Q: The target is a DOMON domain-containing protein from leotiomyceta: MHWSVWPCLSAFLLRGVVAANERVIQDPDTKLSFFSTYQPYKLENNKGITFRFAVPDAASSTGFDTVVQMVIPNEVGWAGLGWGGGMAQNPLLVVFRNSNNQGVLASSRWANGHVTPNTYTGATYTVYKAGTKINSTHWQVTAKCTGCTSWTSSGKKTVINPKGNNRFGWAYSLKKPTNPNSATSAIPIHDLGQYFEIDVGKGVNKDFTTLVGKLQ

The starting minibinder is: MSIKEQIKIVKKIKKILQKILEKLEKEGKAPKSVIKALEKTIIALQAILNFLLTKANPGNHFGQYSKKLQ

Modelled complex:
Amino acid sequence: MHWSVWPCLSAFLLRGVVAANERVIQDPDTKLSFFSTYQPYKLENNKGITFRFAVPDAASSTGFDTVVQMVIPNEVGWAGLGWGGGMAQNPLLVVFRNSNNQGVLASSRWANGHVTPNTYTGATYTVYKAGTKINSTHWQVTAKCTGCTSWTSSGKKTVINPKGNNRFGWAYSLKKPTNPNSATSAIPIHDLGQYFEIDVGKGVNKDFTTLVGKLQ
Amino acid sequence: MSIKEQIKIVKKIKKILQKILEKLEKEGKAPKSVIKALEKTIIALQAILNFLLTKANPGNHFGQYSKKLQ
């Protein structure tokens, strides 16, 4: 019995180190099914950020709530997700730990160019205790977003495709925000900014509303 | 070969390997060493892809133009 448990625990820890780039994850903390992508920022092991998406089965083509999960190495001071593939003209999520490293903030932002982004009231994040945790190597945030999947820019409405491939921007910095206790804190320039493409429809949940309604 | 062509090829290879990994994990019959080797290969391809994407779009990345992404 001890041998069986030990290899499973090792696989769990190793999965955080050498996880496949994309896979479906059944999250025991939230009971949600996520489609997960790992984005390395260096070739060394454990130097990458995981982005996970859970979407409703009946997601509307005009917009839908979604749950995002991010797993981030402790060396990272802040990380970001651009819902439309870049920094500008789409909703931005910026996440970081508070100053005492006991909680995670999720900040909704929007930039009209490559300048200081403003607070964006078109998207609302709810950070859940379920799936939000900090340990000796990584911090993880689990948040529902309302309003992230649809926005208007220059008179054009864009909606995330709930059943197919979408482009997301992402970034990180090793530096912490200026005031990590404030969701509106200034943040230093990223060390790396990229995009990835992912079919969020592989993270579909038939019981999304029920499961999300139970989260704390 | 252009950077855009290299990106397209790396994306195709990665997608094929990811589908193979998903099938092997679902079936549960493959040796752990094969699974781990495939996982490492997919991660390395993603790191290569992130490098190529940086070269292809130096001015179109999240926050790359401003230190005031706040």
């Amino acid at each position: 019995m001890h041998w069986s448990v030990w290899p499973c625990l090792s696989a769990f820890l190793l999965r955080g180190v050498v996880a496949a780039n994309e896979r479906v994850i059944q999250d025991p903390d939230t009971k949600l099914s996520f489609f997960s992508t790992y984005q390395p920022y260096k070739l060394e092991n454990n130097k990458g950020i995981t982005f996970r998406f859970a979407v409703p089965d009946a997601a509307s083509s005009t917009g839908f709530d979604t749950v995002v999960q991010m797993v981030i190495p402790n060396e990272v001071g802040w990380a970001g997700l651009g819902w439309g593939g870049g920094m500008a003209q789409n909703p931005l999520l910026v996440v970081f730990r508070n100053s005492n490293n006991q909680g995670v903030l999720a900040s909704s932002r929007w930039a009209n160019g490559h300048v200081t982004p403003n607070t964006y009231t078109g998207a609302t994040y709810t950070v859940y205790k379920a799936g939000t945790k900090i340990n000796s190597t990584h911090w993880q945030v689990t948040a529902k977003c309302t309003g992230c999947t649809s926005w208007t820019s220059s008179g054009k409405k864009t909606v995330i495709n709930p059943k197919g491939n979408n482009r997301f921007g992402w970034a990180y910095s090793l530096k912490k925000p200026t005031n990590p206790n404030s969701a509106t804190s200034a943040i230093p320039i990223h060390d790396l900014g990229q995009y990835f493409e992912i079919d969020v429809g592989k993270g579909v949940n038939k019981d999304f509303t029920t499961l999300v309604g139970k989260l704390q | 070969m252009s950077i855009k062509e290299q990106i397209k090829i790396v994306k195709k290879i990665k997608k094929i390997l990811q589908k193979i990994l998903e099938k092997l994990e679902k079936e549960g019959k493959a040796p752990k060493s094969v699974i781990k080797a495939l996982e490492k290969t997919i991660i390395a391809l993603q790191a290569i892809l992130n490098f190529l994407l940086t070269k292809a779009n130096p001015g179109n990345h999240f926050g790359q133009y401003s230190k005031k992404l706040q």

A: All structures and binding changes here are computed predictions, not measurements.

Q: How would F62W/G63A change the binder's engagement with the target?

A: It strengthens predicted engagement, and both mutations carry forward. In the binder's loop, Trp62 keeps Phe62's contacts with target Leu81, Leu92 and Trp170, loses Trp78, and adds Met87 and His190. Its larger ring may fill this hydrophobic pocket better. Ala63 gains a backbone hydrogen bond to target His190 and the pose shifts, so credit cannot be divided.

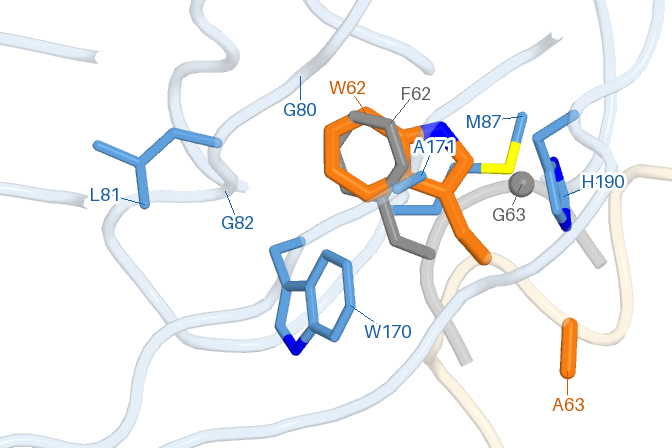
F62W/G63A near target Met87, Trp170 and His190, with old side chains gray, new ones orange and target residues blue. Each close-up shows one of several predicted models, with close polar atoms joined by dashes; the text goes by what most predictions agree on, which may be fewer bonds.

Q: What is the expected effect of I43L/W62F?

A: It is expected to diminish binding greatly. Binder Ile43, in helix 2, lay against target Tyr38 and Pro40, while Trp62 filled the pocket. The variant cannot be placed reliably, so its contacts are unknown.

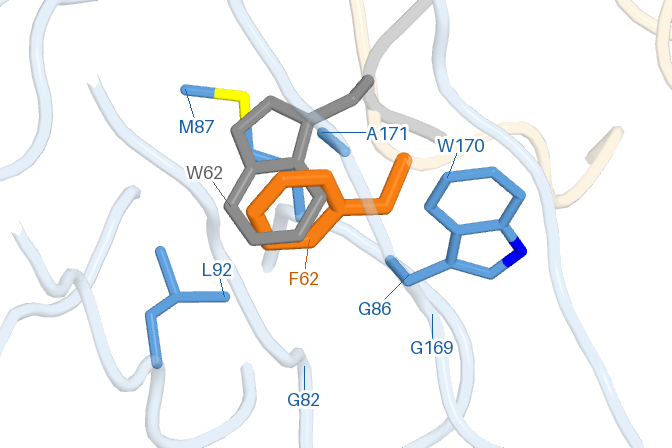
W62F beside target Met87, Leu92 and Trp170.

Q: Would you expect Q18M/A44Q to loosen the binder's hold?

A: Yes, the predicted hold loosens. On helix 1, binder Met18 touches target Ala19 as glutamine did. On helix 2, Gln44 presses against target Leu43, which alanine only grazed. A polar group may suit that leucine poorly, but the cause is unclear.

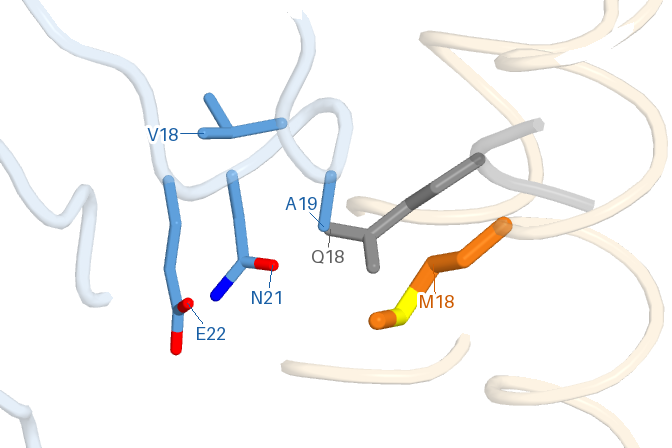
Q18M near target Ala19 and Glu22.

Q: True or false: I43L/L69D would boost affinity.

A: False; predicted affinity falls. Binder Leu43 trades target Tyr38 and Pro40 for Asn21, suggesting that isoleucine's branching fits that patch better. Binder position 69, near the chain's end, makes no lasting contact either way.

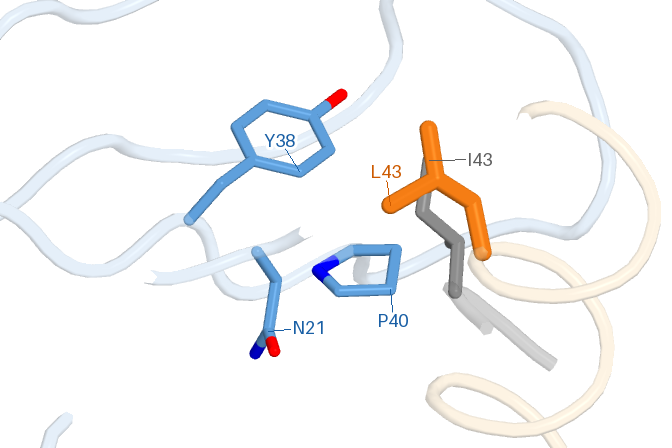
I43L with target Asn21, Tyr38 and Pro40.

Q: How would L21I/Y65L change engagement?

A: It weakens modelled engagement. Binder Ile21, on helix 1, only brushes target Ala20, where leucine rested. In the loop, Tyr65 covered target Met87, His114, Val115 and Ile189, whereas Leu65 merely skims His114 and Val115. Either loss could matter.

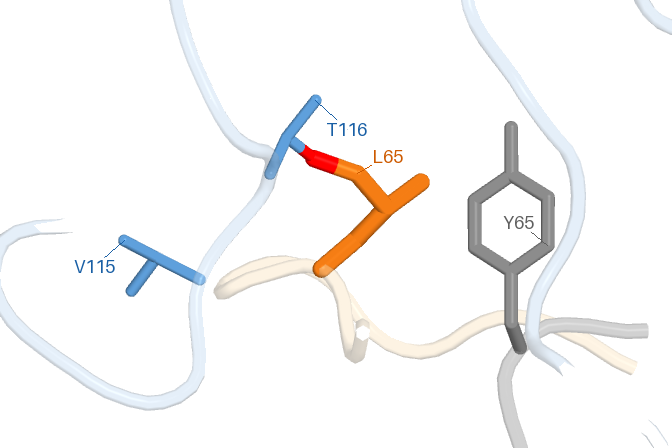
Y65L near target Val115 and Thr116, with the old binder overlaid on the new pose.

Q: What should E22D/K26Q do to binding?

A: It is expected to diminish binding. On the binder's helix 1, the shorter Asp22 loses glutamate's faint contact with target Gly16 and Val17, and position 26 has no steady partner before or after. The pose shifts, but these contacts explain little.

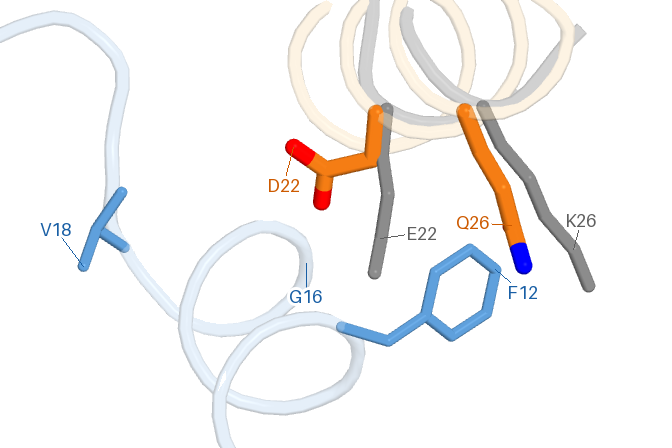
E22D/K26Q near target Phe12, Gly16 and Val18, with the old binder overlaid on the new pose.

Q: Would E22D/A44S loosen the hold?

A: Yes, it is predicted to loosen. Binder Asp22 now grazes target Arg15 and Glu22, while Ser44, like alanine, just reaches target Leu43. Binder Gln18 and Tyr65 lose target Ala19 and Ile189, respectively, which may outweigh Ala63's new contact with target Gly193.

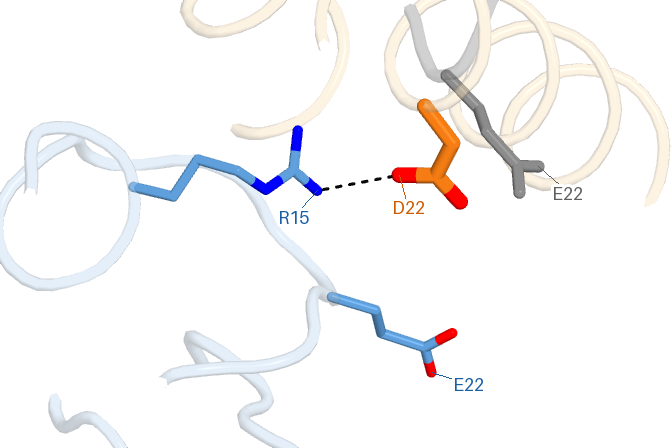
E22D near target Arg15 and Glu22, with the old binder overlaid on the new pose.

Q: True or false: Q18M/H61V would raise affinity.

A: True, predicted affinity rises, making this the best design so far. Binder Met18 now meets target Glu22 instead of Ala19. In the loop, Val61 keeps histidine's contact with target Tyr195, adds Gln194, and forms a backbone hydrogen bond to Tyr195. Valine favors an extended backbone, which may suit this target strand. Q18M lost when paired with A44Q, hinting that Val61 helps, though neither is tested alone.

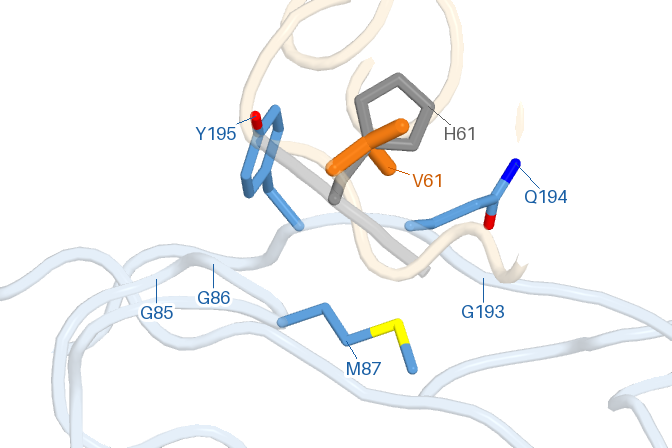
H61V beside target Gly193, Gln194 and Tyr195.

Q: How would E25I/E39K affect engagement?

A: It sharply weakens predicted engagement, leaving no dependable pose. Binder Glu25, on helix 1, formed a salt bridge with target Arg23, which isoleucine cannot do. Glu39, on helix 2, touched target Ala19, and reversing its charge may add to the harm.

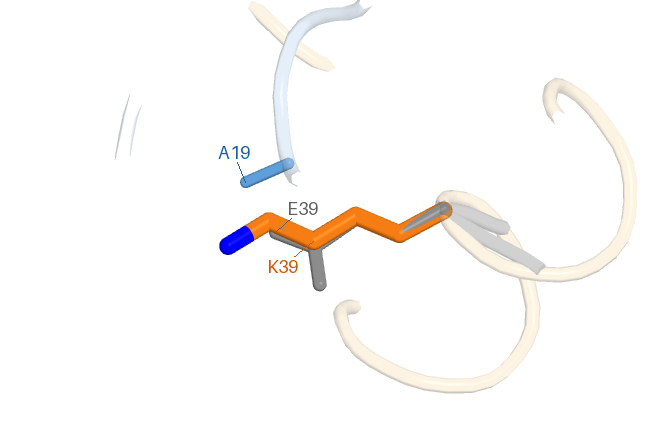
E39K near target Ala19, with the variant overlaid on the earlier pose.

Q: What is expected of K14R/N60T?

A: Much weaker binding is expected. On helix 1, binder Arg14 preserves lysine's hydrogen bond to target Asn21 and salt bridge with Glu22. In the loop, Thr60 loses asparagine's backbone bonds to target Met87 and Tyr195. The pose shifts, and binder Asn57 and Val61 also lose their backbone bonds to Tyr195. Asparagine may allow a loop shape that branched threonine resists.

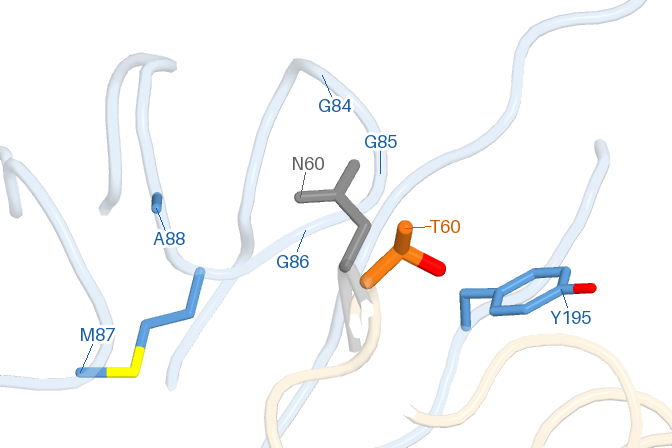
N60T near target Gly86, Met87 and Tyr195.

Q: Would N60K/Q64Y loosen the hold?

A: Yes, the modelled hold loosens greatly. Binder Lys60 only grazes target Gly86, and the pose shifts, again losing the backbone bonds to Met87 and Tyr195. Further along the loop, Gln64 lay against target Met87, Val115 and Ile189 and hydrogen-bonded to Thr116, while Tyr64 makes only glancing contacts. The repeated disruption suggests Asn60 organizes the loop.

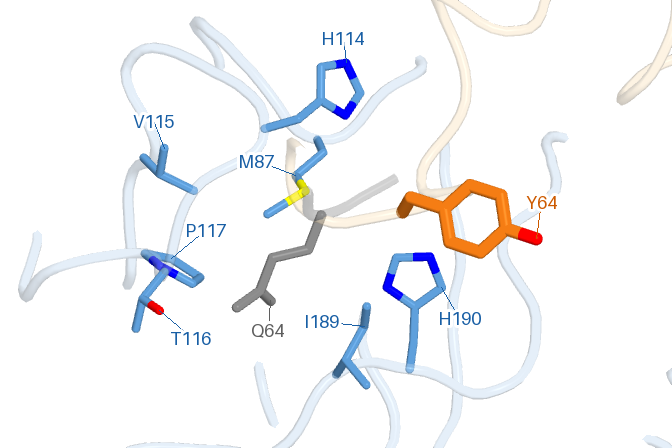
Q64Y near target Met87, Thr116 and Ile189.

Q: True or false: N50M/T54I would boost affinity.

A: False; predicted affinity drops steeply, and the binder's placement is uncertain. On helix 2, binder Asn50 hydrogen-bonded to target Gln39 and touched Gln194, while Thr54 brushed Gln194 and Tyr195. Two hydrophobic replacements may be poor partners for those glutamines.

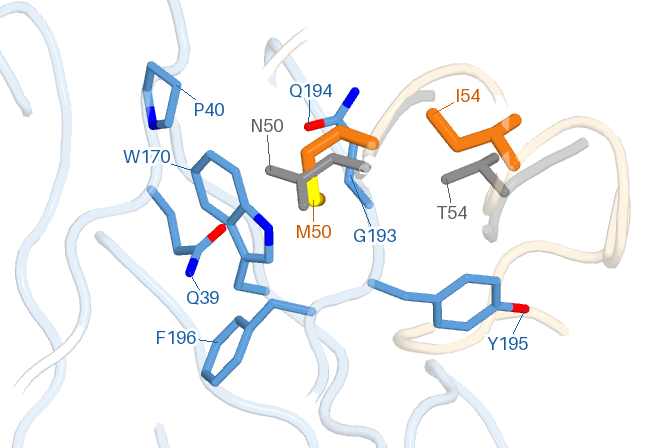
N50M/T54I near target Gln39, Gln194 and Tyr195, with the variant overlaid on the earlier pose.

Q: How would E25T/Q46R change engagement?

A: It greatly weakens computed engagement, with no trustworthy pose. Binder Thr25 lacks the charge that paired with target Arg23. On helix 2, Gln46 hydrogen-bonded to target Asn21 and Gln39 beside Pro40, where arginine may be too long.

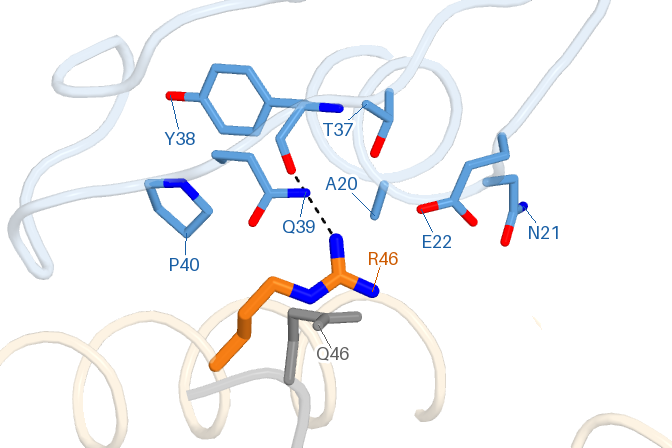
Q46R among target Asn21, Gln39 and Pro40.

Q: What effect should K14F/N57D have?

A: It is expected to diminish binding severely, and no pose is credible. Binder Phe14 cannot supply lysine's polar bonds to target Asn21 and Glu22. Asp57 adds charge where the loop's asparagine lay against target Tyr195 and bonded to it through the backbone. Either could be responsible.

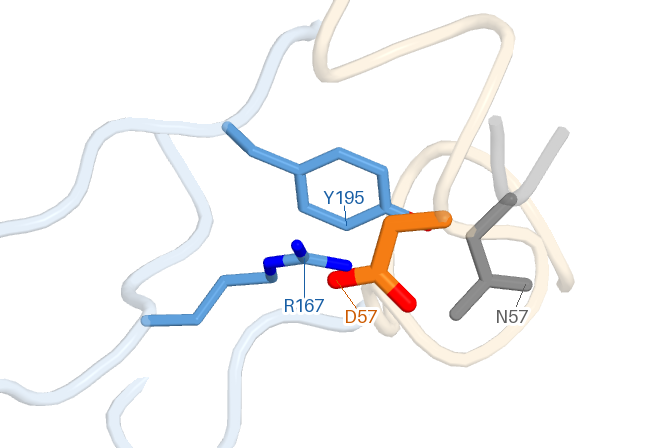
N57D near target Arg167 and Tyr195, with the variant overlaid on the earlier pose.

Q: Would Q64Y/Y65G loosen the hold?

A: No, the predicted hold tightens, and both mutations carry forward. Binder Tyr64 spreads across target Met87, His114, Val115, Thr116 and Ile189, and hydrogen-bonds to the backbone of Pro188. Gly65 gives up tyrosine's contact and backbone bond with target His114. Q64Y fared badly alongside N60K, so the ring may need Asn60 intact, room from Gly65, or both.

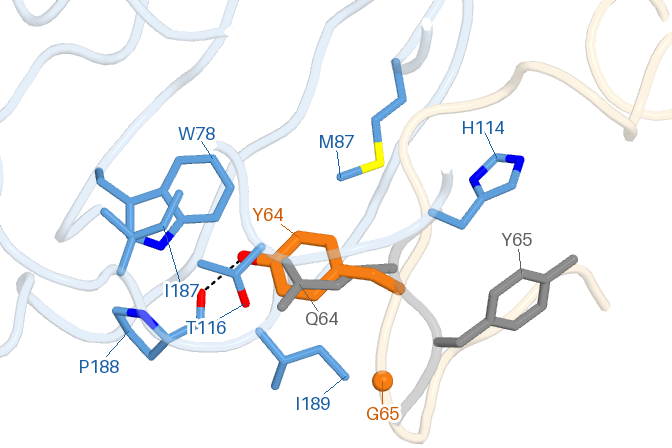
Q64Y/Y65G near target Met87, His114, Pro188 and Ile189.

Q: True or false: I43L/A63P would raise affinity.

A: False; predicted affinity falls sharply. Binder Leu43 keeps target Tyr38 but again loses Pro40. Pro63 loses alanine's backbone hydrogen bond, by now made to target His114, and Val61 loses its own bond there. Proline lacks an amide hydrogen and restricts the backbone, which may unsettle the loop.

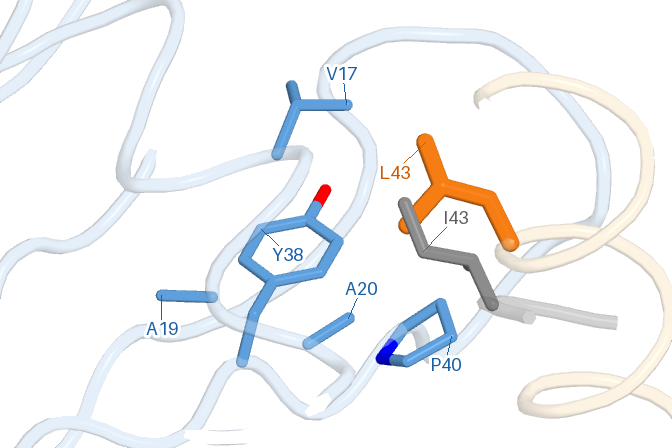
I43L near target Tyr38 and Pro40.

Q: How would E39D/A47V change engagement?

A: It weakens predicted engagement. On helix 2, binder Asp39 leaves target Ala19 and hydrogen-bonds to Ala20's backbone, while Val47 sits against target Pro40 and Leu43, which alanine only brushed. However, binder Ile42 and Leu53 lose target Asn21 and Glu197, respectively, so the local gains may cost fit elsewhere.

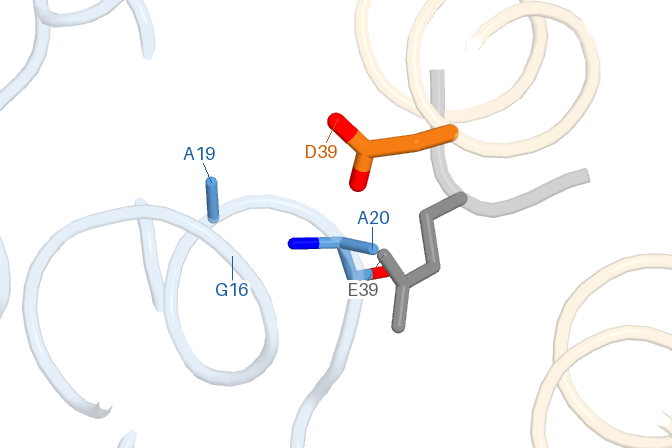
E39D near target Ala19 and Ala20.

Q: Which design is best overall?

A: The one carrying Q18M/H61V/F62W/G63A/Q64Y/Y65G. It is predicted to bind far better than the start, with a confidently modelled interface.

Its sequence is: MSIKEQIKIVKKIKKILMKILEKLEKEGKAPKSVIKALEKTIIALQAILNFLLTKANPGNVWAYGSKKLQ

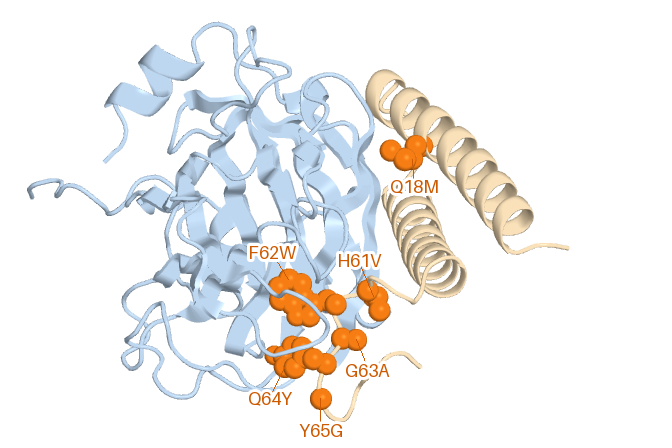
The final complex, with the target pale blue, the binder pale orange and changed side chains as orange spheres.

Q: What does this target want from a binder?

A: The predictions favor a loop with Trp62 in the hydrophobic pocket around target Trp78, Leu81 and Leu92, and aromatic Tyr64 against target Met87 and Ile189, with glycine at 65. Binder Asn57, Asn60, Val61 and Ala63 secure that loop through backbone bonds to target Met87, His114 and Tyr195.

On the binder's helices, they favor Ile43 against target Tyr38 and Pro40, with the amides Gln46 and Asn50 bonding to target Gln39. Charges should be complementary: binder Lys11, Lys14, Glu25 and Lys67 pair with target Glu197, Glu22, Arg23 and Asp191, respectively.

Avoid replacing binder Asn60 or Glu25, or putting leucine at 43, proline at 63 or hydrophobic side chains in place of those polar contacts. Every mutation came paired with another, so these single-position preferences remain inferences.